The target was a porin family protein from Flavobacteriaceae: MKRVLFFALLLGFATIQAQNSDEDKRTIPKGTWNLGVDANLNSYSSESQGDASSIETDRFSVGLFPRVGYAFSENWMVGLRTGYNRTKVENDLNQQPNFNQSESKTEAFTFAPYVRKYYSWGKNLLFYAQGEAGYTGSWSENITDETNRSTSEADQFYVAFRPGITFFVSQKLALESSFGILQYSTSKSENNGAETTSNGFDFGLDSSNVFLGLSYYF

The starting design was a 64-residue minibinder with three helices: SSPEEQNYKALAGVLEGMLRIAGDKMTPQEKEFFRKLIKYLENPTDENLREFMRVLMQMVKDNQ

Here is the predicted structure of the unmutated complex.
Amino acid sequence: MKRVLFFALLLGFATIQAQNSDEDKRTIPKGTWNLGVDANLNSYSSESQGDASSIETDRFSVGLFPRVGYAFSENWMVGLRTGYNRTKVENDLNQQPNFNQSESKTEAFTFAPYVRKYYSWGKNLLFYAQGEAGYTGSWSENITDETNRSTSEADQFYVAFRPGITFFVSQKLALESSFGILQYSTSKSENNGAETTSNGFDFGLDSSNVFLGLSYYF
Amino acid sequence: SSPEEQNYKALAGVLEGMLRIAGDKMTPQEKEFFRKLIKYLENPTDENLREFMRVLMQMVKDNQ
Repeated sequence: MKRVLFFALLLGFATIQAQNSDEDKRTIPKGTWNLGVDANLNSYSSESQGDASSIETDRFSVGLFPRVGYAFSENWMVGLRTGYNRTKVENDLNQQPNFNQSESKTEAFTFAPYVRKYYSWGKNLLFYAQGEAGYTGSWSENITDETNRSTSEADQFYVAFRPGITFFVSQKLALESSFGILQYSTSKSENNGAETTSNGFDFGLDSSNVFLGLSYYF
Repeated sequence: SSPEEQNYKALAGVLEGMLRIAGDKMTPQEKEFFRKLIKYLENPTDENLREFMRVLMQMVKDNQ
């Protein structure tokens, strides 16, 4: 509660300070370097109820995404986004008289070159659009009914677009948030020697696509 | 420790790295922002949150 309130207060504070004048809009000058980090933390629960069955799903995910960038032109940046993400999913299936449990744990590493275009809006506020193309390698462990354990690996290649904001709290230090994703991906996974190829197109504005970040421009 | 605590400590580590890499370019106020945020992430008490918020608010006022 307090931690969610803390981040909400930071974003609320940033929006209050975003009142603008057309004359003094902040830019990211050519030649600027950026060091930053983004974080995402998600917890999700659902329950589906049928005539003689129910399914309860719990998902928890946490990720940290350090990045570096260089402004090759005013308000244009290129860089590298990297990251580490852990996800745990638990499912409880109650199909009377049977009860089944499953658990999935995934670790993932991401490497994504990106380009970012900033749109100056106010004295301390910029919006941005970020395009990236990346690779995510992951490893999963799956346990079903306490006795069936399996492992799987996945390789994913993707292109994605992320809108966001940058709010300067000093001349060089900024708070950032991205609040959406539009993504196309192709993934190959292997489980017990069997391979699966998946392709997908995603658009999302839920909390799983909200990242909070800190950036230092110098 | 909880997953939330593990994430806070990992973020603190990344922030320590940023301070190490770019700290010689930072103002004393910017360094204090990093130090107070790291302190809160490593020990998330109400007092540490209030200290961080005070530093942040002063930075924003000074940047007006």

The binder's first helix lay across target strands bearing Leu35, Val37, Val62 and Leu64 and ended near Tyr216 and Phe218. Its second helix met target Leu173 and Leu214, and its third reached the target's N-terminal segment and the loops around Asn124 and Val169. All structures and binding outcomes described here were computed, not measured.

The first round tested Asn63→Phe near the end of the binder's third helix, where the asparagine hydrogen-bonded to target Asn124 and rested against Val169 and Ser170. The predicted effect on binding, judged against the starting design, was an improvement. The phenylalanine touched the same target residues and added Phe168 and Gln171. Broader packing may have compensated for the lost hydrogen bond in this setting. The variant became the working design.

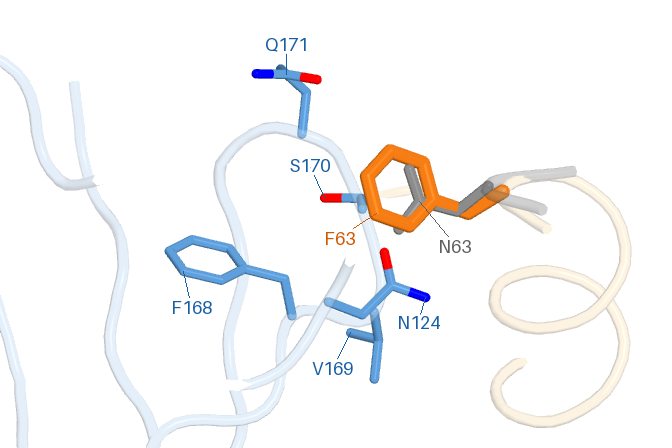
Asn63→Phe beside target Asn124 and Phe168 through Gln171, with the old side chain gray, the new one orange and target residues blue. These views use one predicted model apiece and draw its polar contacts as dashes; only those that persist from model to model count as bonds in the text.

The second round introduced Gln6→Arg in the first helix. In the working design, the glutamine only grazed target Arg86. Owing to this mutation, the modelled complex weakened. The new arginine placed its positive charge near that of Arg86, and repulsion probably outweighed a contact gained between binder Leu56 and target Leu10. Gln6 was retained.

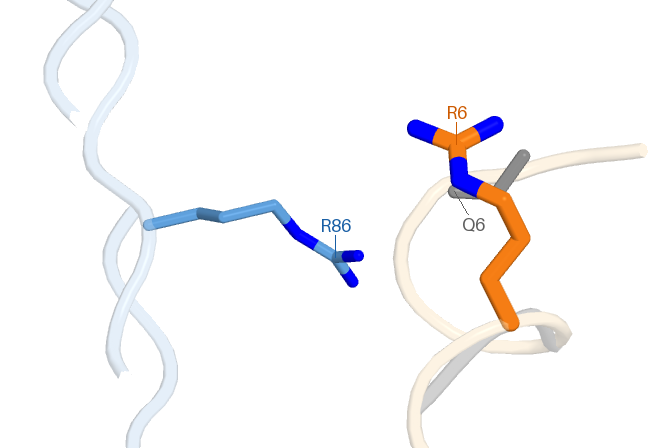
Gln6→Arg near target Arg86, with the old binder laid onto the new pose.

In the third round, Tyr40→Phe removed the hydroxyl from a second-helix residue that had no consistent contact with the target. Given this mutation, the variant was expected to roughly equal the working design in binding. The phenylalanine lay against target Arg3, but that contact apparently added little, and the tyrosine stayed.

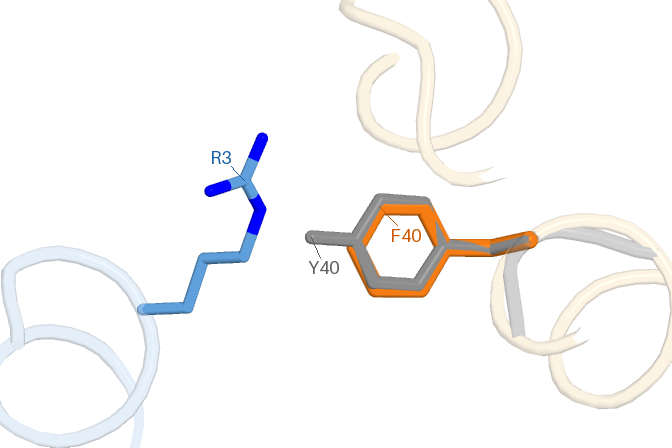
Tyr40→Phe near target Arg3, with the old binder superimposed on the new pose.

The fourth round made Met18→Asn in the first helix, where the methionine covered target Leu35 and Gly36. The mutation greatly weakened predicted binding. No reliable bound arrangement emerged, so the new contacts were unknown. A short, polar amide was probably a poor substitute for a long, flexible side chain on this nonpolar stretch of strand. Met18 was kept.

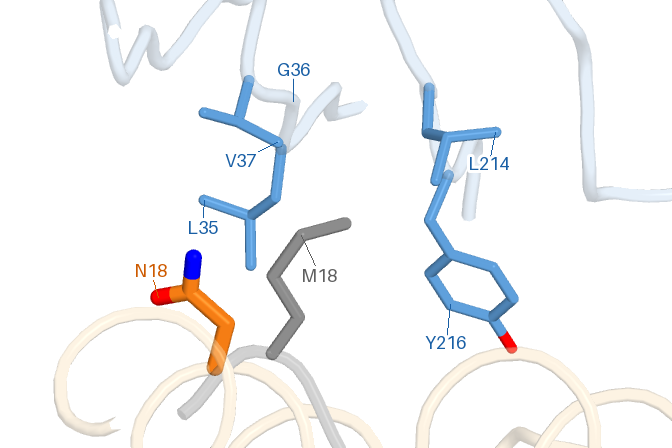
Met18→Asn with target Leu35, Gly36, Val37, Leu214 and Tyr216.

The fifth round tested Lys25→Val at the end of the first helix. The lysine had backbone hydrogen bonds with target Lys172 and Tyr216 and leaned on Phe218. Computed binding by the variant trailed far behind that of the working design, and the binder could not be placed with confidence. Valine lacks lysine's reach, and its branching may also have disturbed the backbone geometry that those bonds required. The lysine remained.

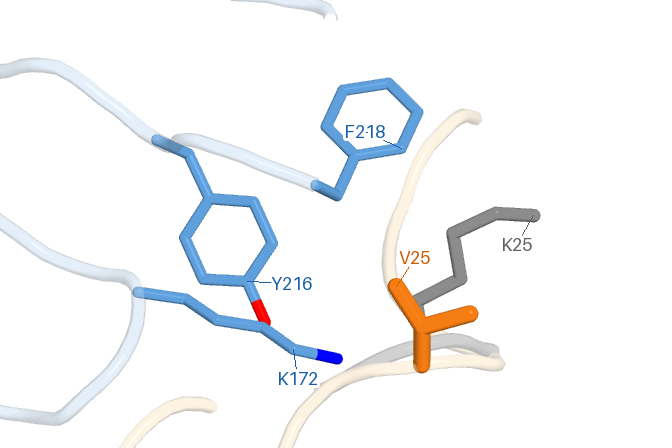
Lys25→Val with target Lys172, Tyr216 and Phe218.

In the sixth round, Glu4→Gln neutralized a first-helix residue that rested against target Phe60. On this prediction, the mutation would make binding weaker. The glutamine held no steady contact with the target. Losing Phe60 may have mattered, although the contacts did not explain why two side chains so alike in shape behaved differently. Glu4 was retained.

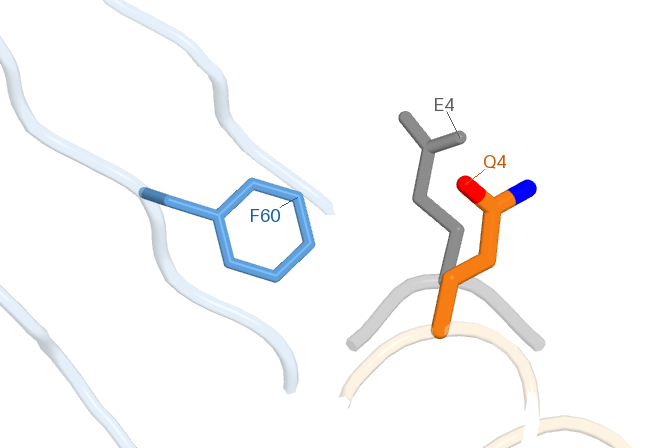
Glu4→Gln beside target Phe60.

The seventh round introduced Ala22→Val in the first helix, where the alanine touched target Tyr216 and Phe218. Judged against the working design, the effect was an improvement in predicted binding. Valine kept both aromatic neighbors and also reached target Leu35, suggesting that its slightly greater bulk filled a small hydrophobic gap. Val22 joined Phe63 in the working design.

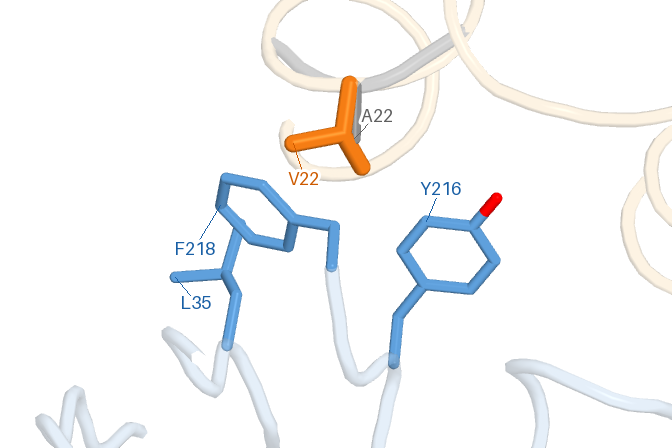
Ala22→Val among target Leu35, Tyr216 and Phe218, with the old binder laid onto the new pose.

The eighth round changed the same position with Val22→Tyr, replacing the valine that sat among target Leu35, Tyr216 and Phe218. Owing to this mutation, the modelled complex weakened sharply, and its arrangement became uncertain. A space that accepted alanine and favored valine was probably too small for a phenolic ring. Val22 stayed.

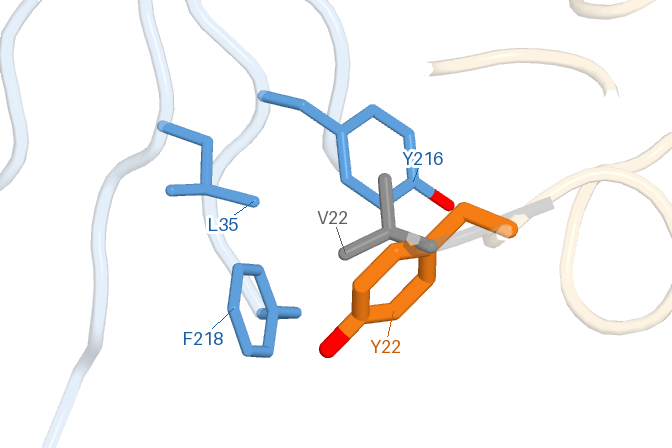
Val22→Tyr among target Leu35, Tyr216 and Phe218.

The ninth round made Met26→Phe in the loop between the binder's first two helices, where the methionine lay against target Tyr216. Given this mutation, the variant was expected to fall far short of the working design in binding. There was no dependable pose to inspect. Both side chains are hydrophobic, so the likely difficulty was shape, since a rigid ring cannot bend around a neighbor as methionine can. The mutation was discarded.

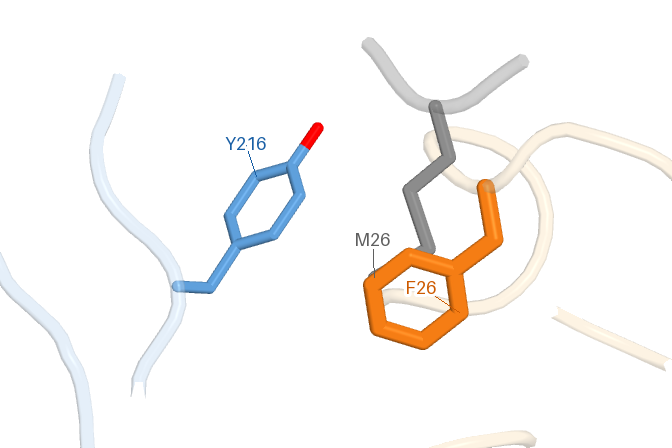
Met26→Phe beside target Tyr216.

In the tenth round, Phe34→Val replaced a second-helix ring that spanned target Leu173 and Leu214. The mutation severely weakened computed binding. Valine scarcely reached either leucine. Hydrogen bonds from binder Lys25 to target Lys172 and from binder Glu30 to target Tyr216 disappeared, as did the contact of binder Met59 with target Ser170, although Glu30 gained a contact with target Leu173. The ring probably helped seat this whole region, and it was retained.

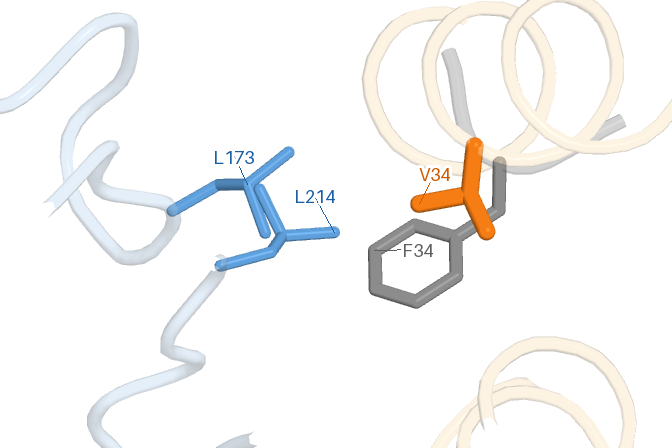
Phe34→Val with target Leu173 and Leu214.

The eleventh round tested Phe63→Leu, where the binder's ring touched target Asn124 and Phe168 through Gln171. Predicted binding by the variant trailed that of the working design. Leucine reached only Asn124 and Val169. Binder Met59 also lost contact with target Ser170 and Leu173, and binder Val60 with target Val169. Offering neither the ring's breadth nor asparagine's hydrogen bonding, leucine may have let the helix end loosen. Phe63 stayed.

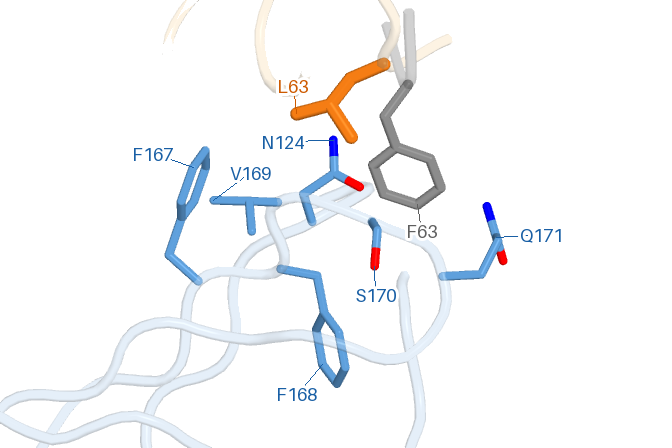
Phe63→Leu with target Asn124 and Phe167 through Gln171.

The twelfth round introduced Asn7→Phe in the first helix, where the asparagine touched target Val62. On this prediction, the mutation would make binding stronger. The phenylalanine spread over target Ala39, Leu41, Val62, Gly63 and Leu64. Small alanine and glycine residues among larger aliphatic ones probably formed a shallow nonpolar hollow, better suited to a ring than to an amide. Phe7 was carried forward with Val22 and Phe63.

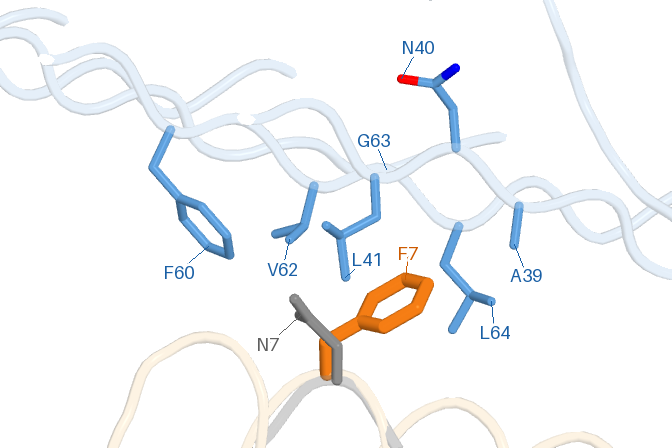
Asn7→Phe with target residues including Ala39, Leu41, Val62, Gly63 and Leu64.

In the thirteenth round, Phe63→Asn restored the binder's original residue in place of the ring covering target Asn124 and Phe168 through Gln171. The predicted effect on binding, judged against the working design, was about neutral. Asparagine hydrogen-bonded to target Asn124 and the backbone of Phe168 while touching Val169 and Ser170. Polar bonds apparently could stand in for aromatic packing here. The binder had acquired Val22 and Phe7 since the first round, but why the ring's earlier advantage faded was unclear. The working design kept Phe63.

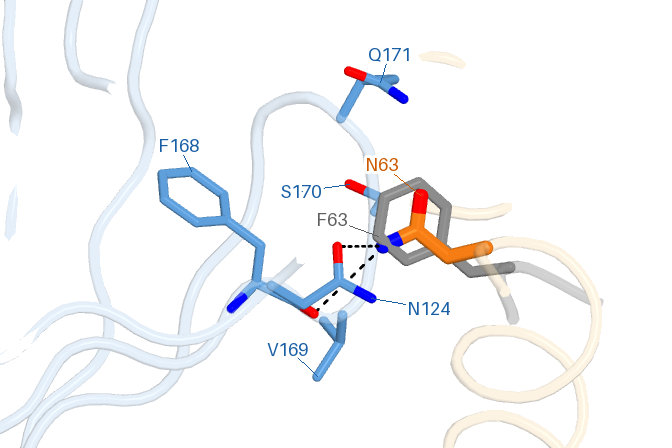
Phe63→Asn with target Asn124 and Phe168 through Gln171.

The fourteenth round made Met59→Lys in the third helix, where the methionine nestled against target Val169, Ser170 and Leu173. Owing to this mutation, the modelled complex weakened greatly, leaving no trustworthy placement of the binder. Lysine is similarly long and flexible, but burying its charged tip beside valine and leucine would probably have been costly. Met59 was retained.

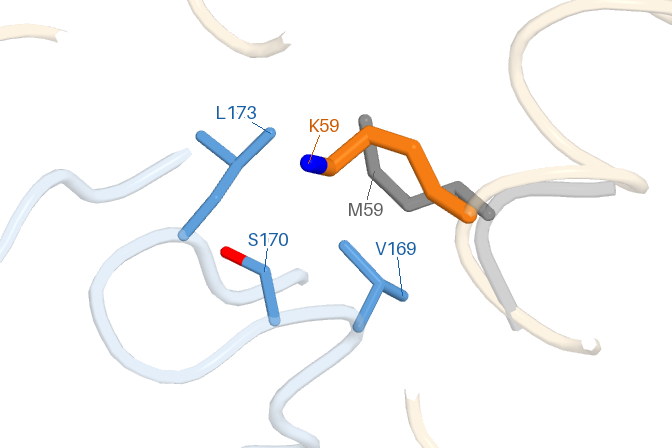
Met59→Lys with target Val169, Ser170 and Leu173.

The fifteenth round tested Gln64→Phe at the binder's C-terminus, where the glutamine just brushed target Lys123. Given this mutation, the variant was expected to bind far less well than the working design. The phenylalanine did settle against target Asn124 and Phe167, so the contacts did not explain the loss. Gln64 remained.

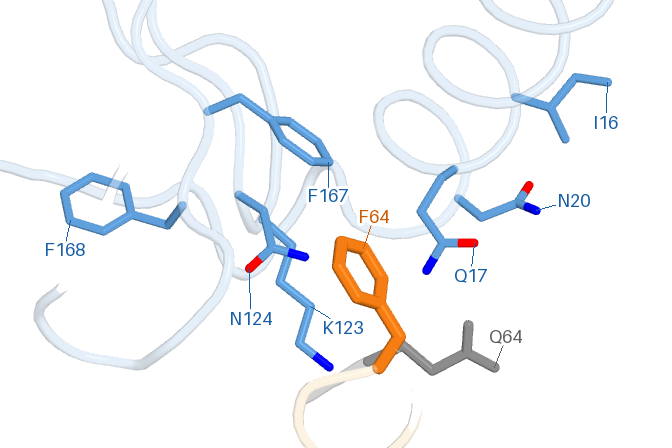
Gln64→Phe with target residues including Lys123, Asn124, Phe167 and Phe168.

In the sixteenth round, Phe63→Asp replaced the binder's ring beside target Asn124 and Phe168 through Gln171 with a carboxylate. The mutation greatly weakened predicted binding. Aspartate hydrogen-bonded to target Asn124 and Gln171 and touched Ser170, but lost Phe168 and Val169. Unlike asparagine, its side chain could not donate a hydrogen bond to the target backbone, and partly shielding its charge from water probably cost more than the new bonds returned. Phe63 was kept.

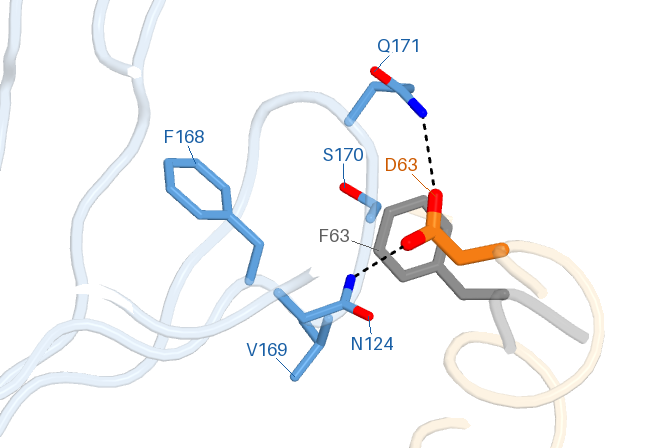
Phe63→Asp with target Asn124 and Phe168 through Gln171.

The best design overall was therefore Asn7→Phe/Ala22→Val/Asn63→Phe, which had a confidently modelled interface and was predicted to bind far better than the starting design: SSPEEQFYKALAGVLEGMLRIVGDKMTPQEKEFFRKLIKYLENPTDENLREFMRVLMQMVKDFQ

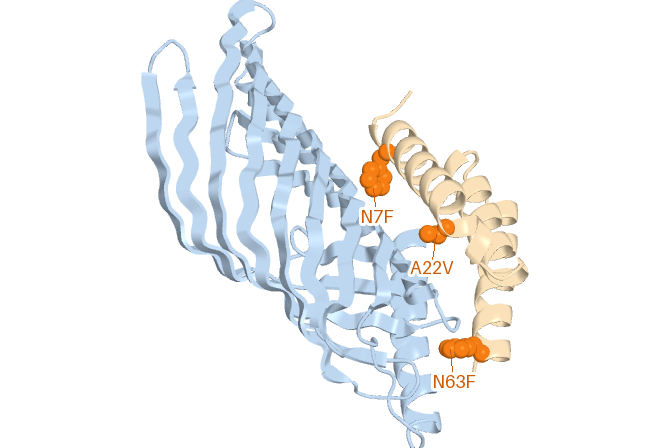
The whole final complex, with the target pale blue, the binder pale orange and the side chains of Asn7→Phe/Ala22→Val/Asn63→Phe shown as orange spheres.

The predictions favored a binder that covered the target's nonpolar strands with hydrophobic side chains matched to the available space. Binder position 7 suited a phenylalanine over target Ala39 and Gly63, position 22 a compact valine beside target Leu35, and position 34 a ring large enough to reach target Leu173 and Leu214. Flexible methionines were preferred at binder positions 18, 26 and 59, along with lysine at 25 and glutamate at 4, although each was compared with only one alternative. Against the target's loops, binder position 63 accepted either a broad ring or, in the later design, a neutral hydrogen-bonding amide, both of which engaged target Phe168 and Val169.

The predictions disfavored polar or charged groups on the nonpolar patches and a positive charge beside target Arg86. On the binder, they also argued against aromatic bulk at positions 22, 26 and 64, a short valine at 25 or 34, and leucine or aspartate at 63.